Antibody substitutions against a Streptomycetaceae carrier domain protein

The target is a carrier domain-containing protein from Streptomycetaceae, and the sequence used here may be just one domain of it.

Target sequence: MDVADRVTAVLVRMYRLAPESVLPDVPLYRLHIDSLALEELRLVLEDELRIDLEDVRLTSRSTVRELMDAVCAKTATV

The binder is an antibody Fv, made of heavy-chain and light-chain variable domains.

Starting design: VH: QVQLVQSGAEVKKPGASVKVSCKASGYTFTSYNINWVRQAPGQGLEWMGEILMRNGEAYYDEKFQGRVTMTRDTSISTAYMELSRLRSDDTAVYYCARGGDKIDLSFYYWGQGTTVTVSS VL: DIQMTQSPSFLSASVGDRVTITCRASQSIDFVLAWYQQKPEKAPKRLIYKASSLQSGVPSRFSGSGSGTEFTLTISSLQPEDFATYYCQQSYSASITFGQGTKLEIK

Predicted starting complex, target first:
């Protein structure tokens, strides 16, 4: 399972999203992911994927693509 | 049943501000974003922004950035849109809107609209 | 911003006609497109979401199709209550945009 599929699975599970709504240019806030929810998401992704997202700038204005790219970059260095 | 009920019509002078309310009922208010859309007379629909009800974070279309403020009061299940430094071309019907029960990225529930008239 | 261009802007048709309205996006929006019907002095009513999903309570004579940059709304047999203005809308990107509208009038 590639990293993008794993991140999608986490989003669907945590926020009960329709998988078809998890699309690249959609901003996270349109998926109802506020700043607190995003901090929770960072912790879950760090734990499940064994990565460090501390230096990654993500906000609720970030797109799904930006989230995917950041996670993919961090898993590539493992 | 989901219902969005907006405040009444407003008449304003240029340079003033207007604050439109949108009272929600029939659902868990903090679970859904509220979007604001306006329509000038004889014109199409124009999205203004959206606000997350749980924490009050708001995201505005670029053309309204700096003039619009979207807020909410969760204790009375009410969202607000305030537009400042009004101009005559801000004359429009202002709608609040919500998506369907599942996140589907568009607007199923609409308020009845609030007419704002800006004239000298 | 993603521009949404509808065609035609005006359409004159008779009861019973098959009507097709086209919406074109300036860049791909995948399938994140909705169609709305609006009658005078009323809020818009959602007909179609996700390009082709029919909203509950909307008659089956309405259908949507397309993906990417080109989308259509079809009314298979026009009824008197269908004379209205129709709008498409994308919510794929941060800035939500609507088409300019198509006014459907009685011939």
């Amino acid at each position: 399972m590639d990293v993008a599929d794993r991140v999608t699975a986490v989003l669907v599970r945590m926020y009960r999203l329709a998988p078809e709504s998890v699309l690249p240019d959609v901003p996270l806030y349109r998926l109802h992911i506020d700043s607190l929810a995003l901090e929770e998401l960072r912790l879950v992704l760090e734990d499940e994927l064994r990565i460090d997202l501390e230096d990654v700038r993500l906000t609720s204005r970030s797109t799904v693509r930006e989230l995917m790219d950041a996670v993919c970059a961090k898993t590539a260095t493992v | 049943q989901v219902q969005l009920v907006q405040s009444g019509a407003e008449v304003k002078k240029p340079g003033a501000s207007v604050k439109v309310s949108c009272k929600a009922s029939g659902y868990t208010f903090t679970s859904y974003n509220i979007n604001w859309v306006r329509q000038a007379p004889g014109q199409g629909l124009e999205w203004m922004g959206e606000i997350l009800m749980r924490n009050g974070e708001a995201y505005y279309d670029e053309k309204f950035q700096g003039r619009v403020t979207m807020t909410r009061d969760t204790s009375i299940s009410t969202a607000y849109m305030e537009l400042s430094r009004l101009r005559s071309d801000d004359t429009a019907v202002y709608y609040c809107a919500r998506g369907g029960d599942k996140i589907d990225l568009s607007f199923y529930y609409w308020g009845q609209g609030t007419t704002v008239t800006v004239s000298s | 911003d993603i521009q949404m261009t509808q065609s035609p802007s005006f359409l004159s048709a008779s009861v019973g006609d098959r009507v097709t309205i086209t919406c074109r996006a300036s860049q791909s929006i995948d399938f994140v497109l909705a169609w709305y019907q609006q009658k005078p002095e009323k809020a818009p009513k959602r007909l179609i979401y996700k390009a082709s999903s029919l909203q509950s309570g909307v008659p089956s004579r309405f259908s949507g199709s397309g993906s990417g940059t080109e989308f259509t709304l079809t009314i298979s047999s026009l009824q008197p209550e269908d004379f209205a203005t129709y709008y498409c809308q994308q919510s794929y990107s941060a800035s939500i945009t609507f088409g300019q509208g198509t006014k459907l009038e009685i011939k």

The site spans helix and loop residues, mainly from target Glu20 to Ser35, with Arg61 alongside. It mixes hydrophobic side chains such as Leu23 and Val26 with charged ones such as Arg30 and Asp34. Numbering runs sequentially along each chain shown and follows no antibody scheme. All structures here are computed models, and the binding outcomes drawn from them are predictions, not measurements. Each design is compared with its parent, the best design up to that point.

Light-chain Val32 only grazes target Leu23. Would you expect Val32 to Asp to loosen the binder's hold? Yes, the predicted hold loosens greatly, and the starting design remains the parent. The variant cannot be placed reliably on the target, so its contacts are unknown. A charge is probably costly beside a hydrophobic leucine.

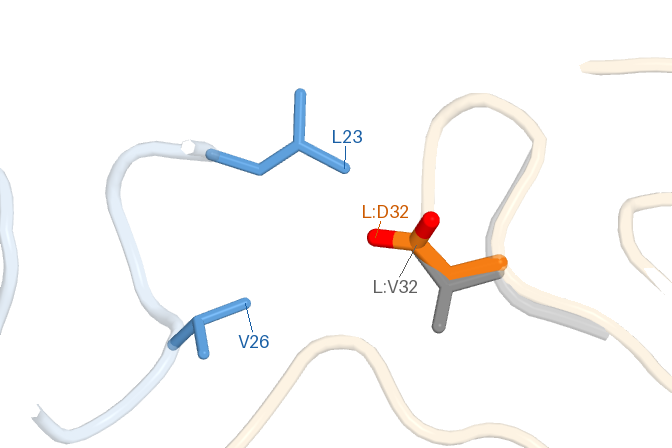
Light-chain Val32 to Asp is laid onto the parent's pose, with the old side chain in gray, the new one in orange, and target Leu23 and Val26 in blue. The close-ups each come from a single predicted structure, whose polar contacts are dashed; the text follows the consensus of the predictions, so the two can differ.

Light-chain Tyr92 rests against target Leu23 and Asp25, and its backbone hydrogen-bonds to that of Val26. How would Tyr92 to Trp change the interaction? It would weaken it sharply, by prediction, so Tyr stays. No dependable pose emerges, but the larger ring may not fit while the backbones remain paired.

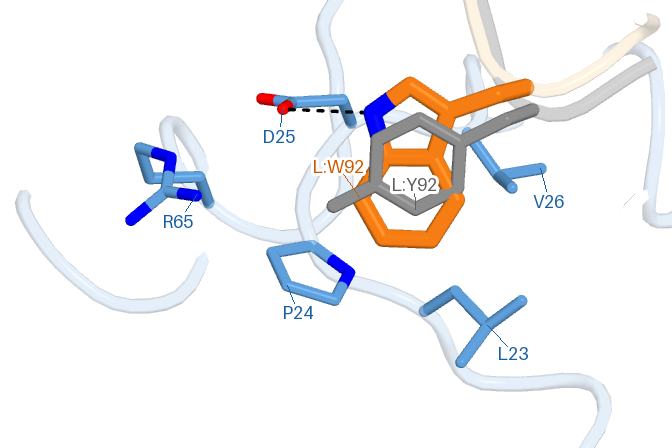
Light-chain Tyr92 to Trp is shown with target Leu23, Asp25 and Val26.

Heavy-chain Tyr59 lies against target Tyr29 and Arg61, while heavy-chain Leu105 meets target Ser21, Val26 and Arg30. Is a design combining Tyr59 to Lys and Leu105 to Asp predicted to bind more strongly? No, it is predicted to bind far more weakly and is set aside. Its placement is uncertain. Both substitutions replace packing surface with charge, and either could be responsible.

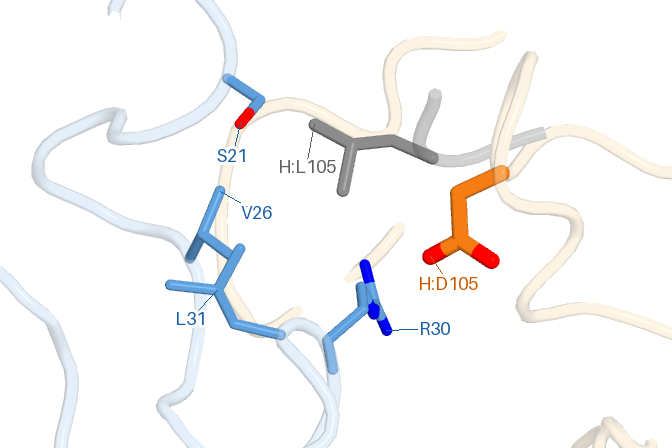
Heavy-chain Leu105 to Asp is shown with target Ser21, Val26 and Arg30.

Heavy-chain Leu52 sits against target Tyr29 and Asp34. Assume Leu52 to Trp is introduced. Is binding predicted to drop? Yes, steeply, so Leu is kept. The model settles on no clear arrangement, and a plausible reason is that tryptophan overfills the space.

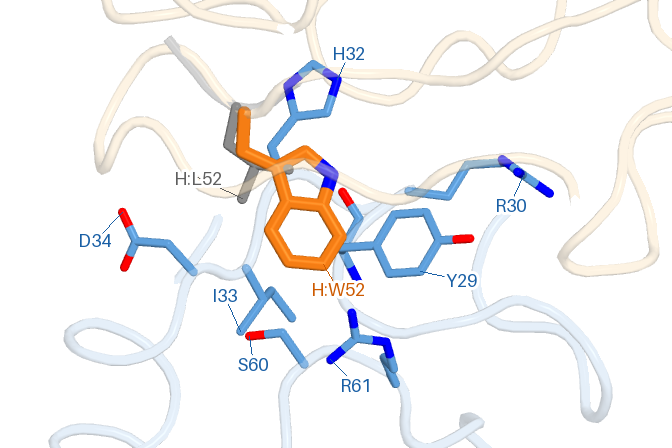
Heavy-chain Leu52 to Trp is laid onto the parent's pose near target Tyr29, His32 and Asp34.

Light-chain Asp30 touches target Leu23. Does Asp30 to Tyr weaken or strengthen binding? It strengthens predicted binding greatly, and this design becomes the parent. The tyrosine covers both target Leu23 and Pro24, and light-chain Tyr92 gains hydrogen bonds to the backbone and side chain of target Asp25. An aromatic ring likely suits this nonpolar patch better than a carboxylate, which prefers water.

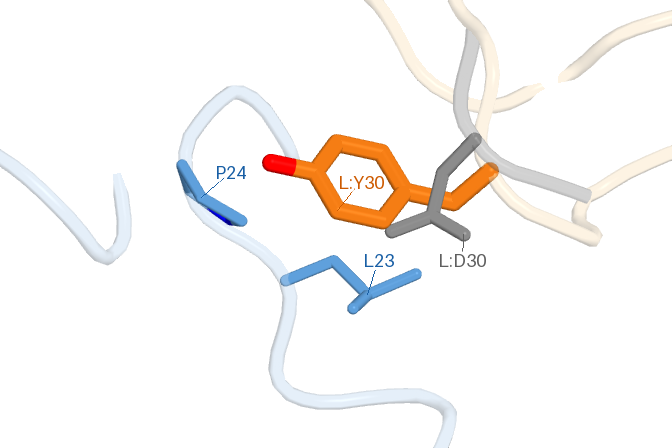
Light-chain Asp30 to Tyr is shown with target Leu23 and Pro24.

In this parent, heavy-chain Tyr32 hydrogen-bonds to target Arg16 and leans on target His32, while light-chain Tyr30 covers target Leu23 and Pro24. Is there any binding penalty from pairing Tyr32 to Pro with Tyr30 to Ser? Yes, a penalty is predicted, and both tyrosines stay. Proline hardly reaches target His32, serine only brushes target Leu23, and light-chain Tyr92 loses its bond to the target Asp25 backbone. Lost ring contact is a likely cause, though the two effects cannot be separated.

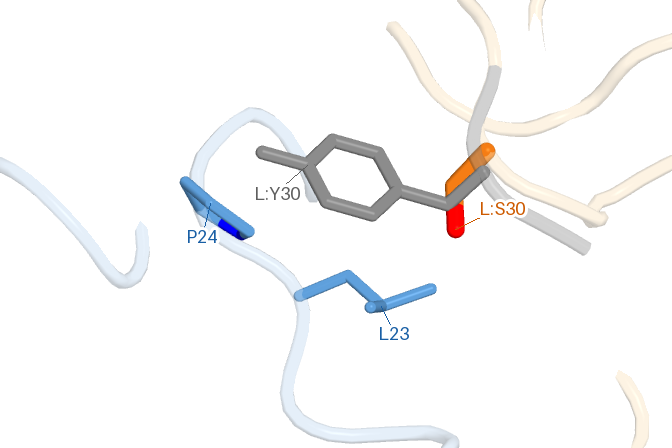
Light-chain Tyr30 to Ser is shown with target Leu23 and Pro24.

Heavy-chain Ser31 hydrogen-bonds to target His32 through its backbone. Would you expect Ser31 to Asp to loosen the hold? No, the modelled hold is about the same, and the parent is retained. Aspartate makes the same backbone bond, which probably explains why the change of side chain matters little.

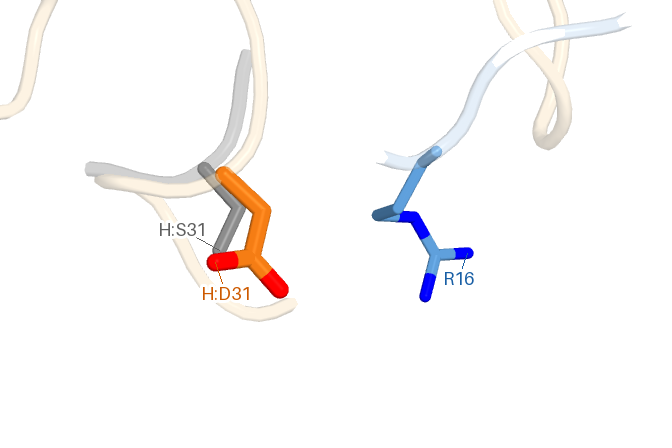
Heavy-chain Ser31 to Asp is shown with target Arg16.

Light-chain Ile96 lies against target Arg30. How would Ile96 to Trp change the interaction? It is predicted to weaken it greatly, so Ile stays. Tryptophan still touches Arg30, but the backbone bonds from light-chain Ser91 to target Arg30 and from heavy-chain Ser31 to target His32 disappear. Heavy-chain Leu105 also leaves target Ser21. The added bulk seems to push neighboring contacts apart.

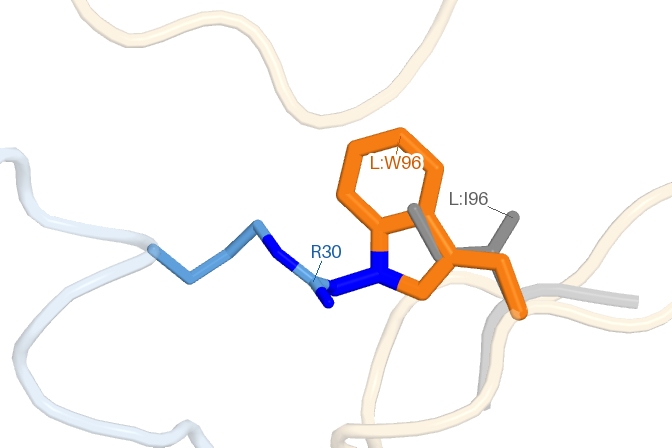
Light-chain Ile96 to Trp is shown with target Arg30.

Heavy-chain Glu57 hydrogen-bonds to the backbone and side chain of target Ser35, and the light-chain Ser91 backbone bonds to target Arg30. Is a design with Glu57 to Leu and Ser91 to Glu predicted to bind more strongly? No, it appears far weaker in the prediction, and neither substitution is kept. No trustworthy pose results. Leucine cannot make glutamate's side-chain bonds, and the new glutamate may crowd the Arg30 site, so either could contribute.

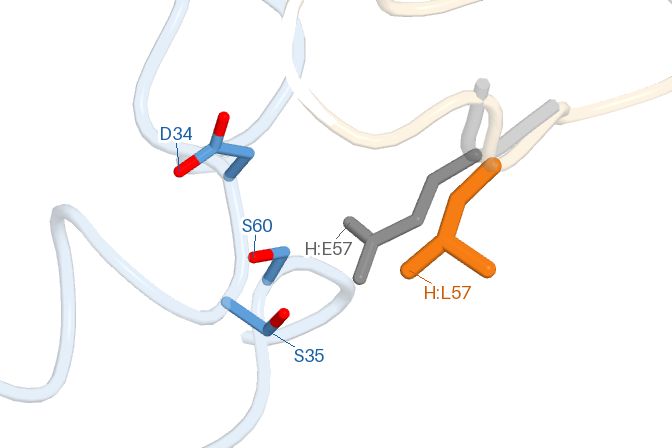
Heavy-chain Glu57 to Leu is laid onto the parent's pose near target Asp34, Ser35 and Ser60.

Light-chain Tyr92 now lies across target Leu23, Asp25 and Val26 and hydrogen-bonds to the latter two. Assume Tyr92 to Gly is introduced. Is binding predicted to drop? Yes, it is, and Tyr is retained. Glycine only skims Asp25 and Val26. New contacts from heavy-chain Ile103 to target Ala18 and from light-chain Val32 to target Leu23 apparently cannot replace the ring. Since Trp also fares poorly, fit seems to matter more than size alone.

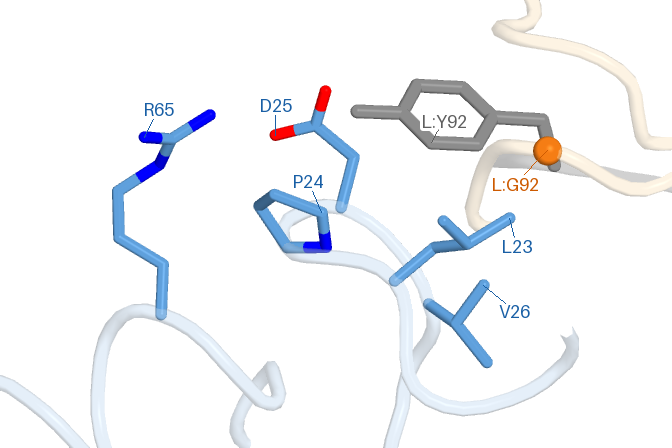
Light-chain Tyr92 to Gly is shown with target Leu23, Asp25 and Val26.

Heavy-chain Ile103 touches the target in the starting design but has no lasting contact in the present parent. Does Ile103 to Gly weaken or strengthen binding? It strengthens computed binding, and this design becomes the parent. Glycine just brushes target Ala18 and Ser21, while heavy-chain Lys102 gains contact with target Leu17 and His32. Heavy-chain Asn33 and Leu105 lose their packing against target His32 and Ser21, respectively. A small, flexible residue may let the loop settle more comfortably.

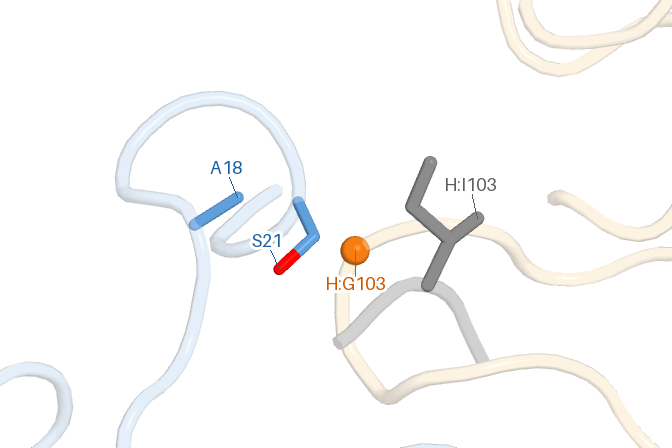
Heavy-chain Ile103 to Gly is shown with target Ala18 and Ser21.

Heavy-chain Leu52 meets target Tyr29 and Asp34, and light-chain Ile96 meets target Arg30. Is there any binding penalty from Leu52 to Ile together with Ile96 to Trp? Yes, a large one is predicted, and the parent stands. The pose is unresolved. Trp96 is damaging alone in an earlier parent and may suffice to explain this, leaving the effect of Ile52 unknown.

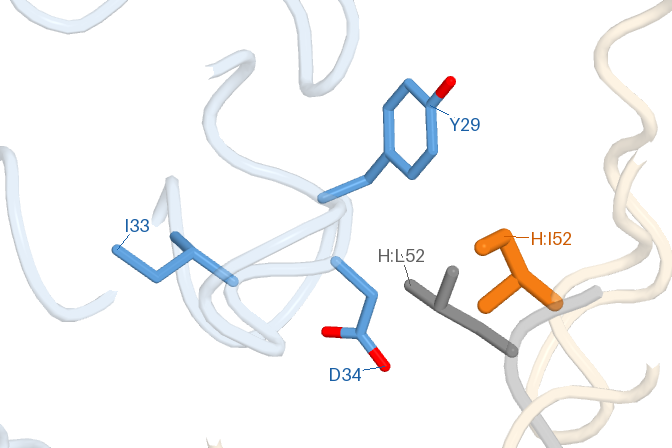
Heavy-chain Leu52 to Ile is shown with target Tyr29, Ile33 and Asp34.

Heavy-chain Glu57 still hydrogen-bonds to the backbone and side chain of target Ser35. Would you expect Glu57 to Asn to loosen the hold? Yes, the predicted hold is much looser, so Glu stays. Asparagine finds no stable contact, and heavy-chain Asn55 comes away from target Asp34. Although polar, the shorter, neutral side chain probably lacks the reach or charge to engage Ser35.

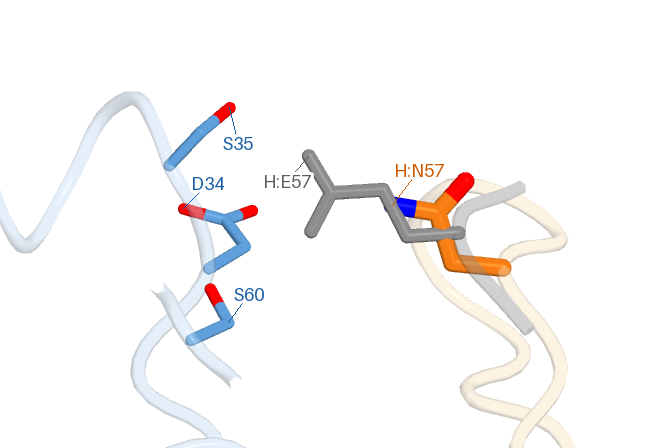
Heavy-chain Glu57 to Asn is shown with target Asp34, Ser35 and Ser60.

Starting from those same bonds to target Ser35, how would heavy-chain Glu57 to Tyr change the interaction? In the model it would weaken it severely, and Glu again stays. Tyrosine makes no persistent contact. Heavy-chain Tyr59 gains a hydrogen bond to target Ser60, but heavy-chain Ser31 loses its bond to target His32, and heavy-chain Asn55 its contact with target Asp34. Length alone apparently cannot replace the carboxylate.

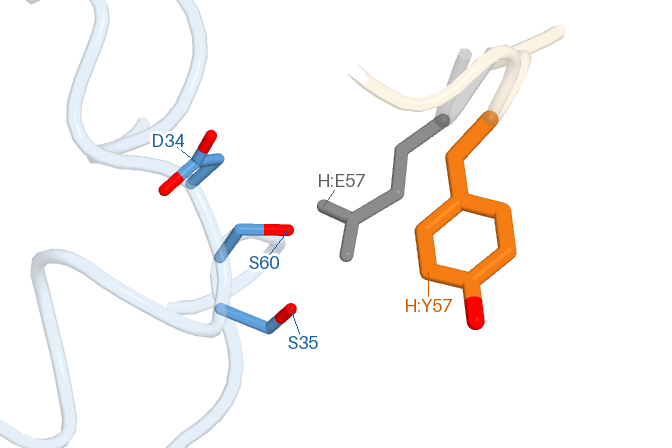
Heavy-chain Glu57 to Tyr is shown with target Asp34, Ser35 and Ser60.

Heavy-chain Met53 has no consistent target contact, while light-chain Tyr30 covers target Leu23 and Pro24. Is a design with Met53 to Pro and Tyr30 to Trp predicted to bind more strongly? Yes, it is, and it becomes the parent. Tryptophan covers the same patch, and proline stays off the target. Heavy-chain Asn33 and Leu52 gain contacts with target His32, although heavy-chain Ser31 loses its bond there and heavy-chain Lys102 leaves target Leu17. A broader ring, a stiffer loop or both could be responsible.

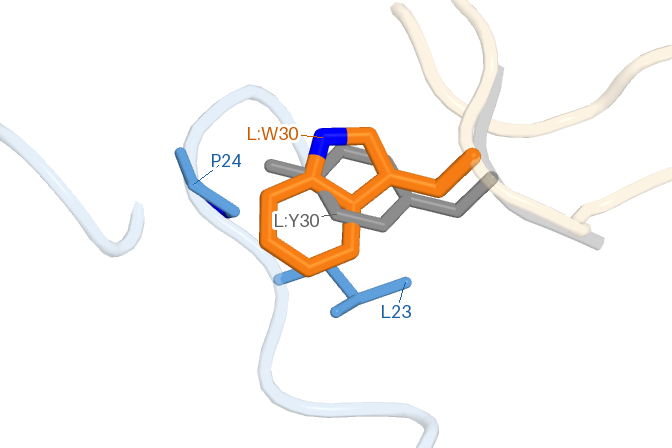
Light-chain Tyr30 to Trp is shown with target Leu23 and Pro24.

Heavy-chain Tyr59 rests against target Tyr29 and Arg61. Assume Tyr59 to Phe is introduced. Is binding predicted to drop? No, it is predicted to stay about level, and the parent is unchanged. Phenylalanine keeps both contacts, suggesting that the hydroxyl adds little.

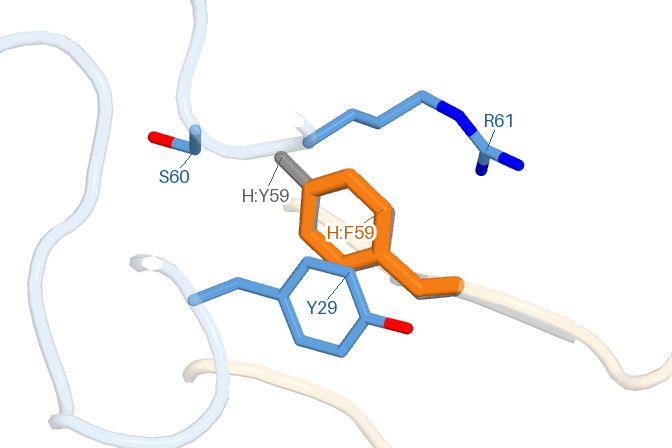
Heavy-chain Tyr59 to Phe is shown with target Tyr29, Ser60 and Arg61.

Light-chain Ser93 hydrogen-bonds to target Arg30 through its backbone. Does Ser93 to Arg weaken or strengthen binding? It does neither: predicted binding is roughly steady, and Ser is kept. Arginine preserves the backbone bond and adds packing and a salt bridge with target Asp25. These contacts do not explain the lack of gain, though the cost of ordering a long, hydrated side chain may offset them.

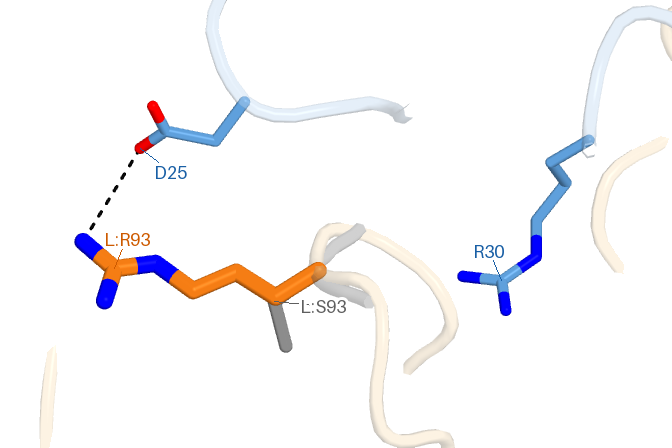
Light-chain Ser93 to Arg is shown with target Asp25 and Arg30.

Heavy-chain Asn33 hydrogen-bonds to target His32 and the Tyr29 backbone, while heavy-chain Asn55 touches target Asp34 and bonds to Ser35. Is there any binding penalty from Asn33 to Phe with Asn55 to Asp? Yes, a large one is predicted, and neither is adopted. Phenylalanine touches target Tyr29, Arg30 and His32 without those hydrogen bonds, and heavy-chain Leu52 loses its target contacts. Asp55 also places a negative charge beside target Asp34. Lost bonds, crowding and repulsion may all contribute.

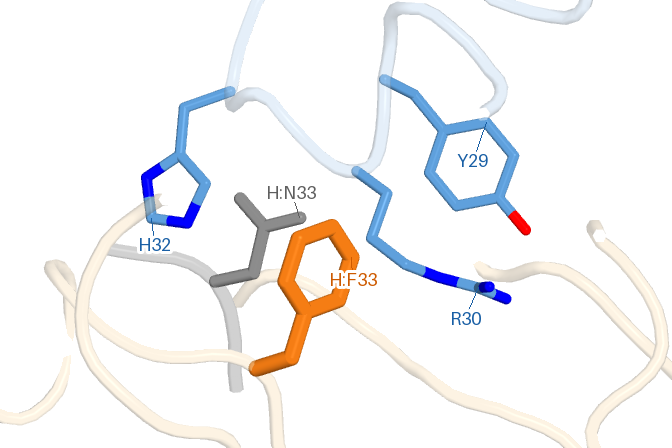
Heavy-chain Asn33 to Phe is shown with target Tyr29, Arg30 and His32.

The best design overall carries light-chain Asp30 to Trp, heavy-chain Met53 to Pro and heavy-chain Ile103 to Gly. It is predicted to bind far better than the starting design, and its interface is modelled with confidence.

Final design: VH: QVQLVQSGAEVKKPGASVKVSCKASGYTFTSYNINWVRQAPGQGLEWMGEILPRNGEAYYDEKFQGRVTMTRDTSISTAYMELSRLRSDDTAVYYCARGGDKGDLSFYYWGQGTTVTVSS VL: DIQMTQSPSFLSASVGDRVTITCRASQSIWFVLAWYQQKPEKAPKRLIYKASSLQSGVPSRFSGSGSGTEFTLTISSLQPEDFATYYCQQSYSASITFGQGTKLEIK

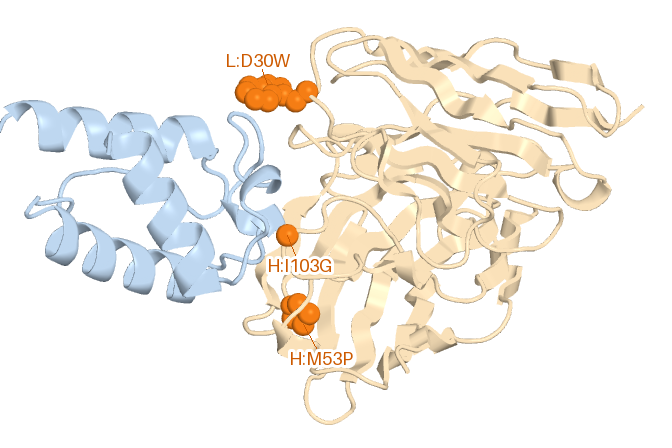
The whole final complex is shown with the target in pale blue, the binder in pale orange, and the side chains that differ from the start as orange spheres.

On the light chain, the predictions favor an aromatic residue at position 30 over target Leu23 and Pro24, where Tyr gives the clearest single gain, and Tyr at 92 along target Asp25 and Val26. In the best design, target Arg30 is held by the light-chain backbone at 91, 93 and 94, by light-chain Ile96, and by heavy-chain Glu50 and Leu105.

On the heavy chain, they favor Glu57 for target Ser35, Leu52 against target Tyr29, and either Tyr or Phe at 59. Gly is preferred to Ile at 103, while support for Asn33, Asn55 and Pro53 comes only from paired substitutions. Salt bridges from heavy-chain Glu50 and Arg54 and light-chain Lys50 to target Arg30, Asp34 and Glu20, respectively, appear in both the starting and final models but are not tested.

The predictions argue against Trp at heavy-chain 52 or light-chain 92 and 96, against stripping the ring from light-chain 92, and against negative charge beside target Leu23 and possibly Asp34. Overall, they favor covering the nonpolar patch with rings while preserving the close-fitting hydrogen bonds around target Arg30, His32 and Ser35.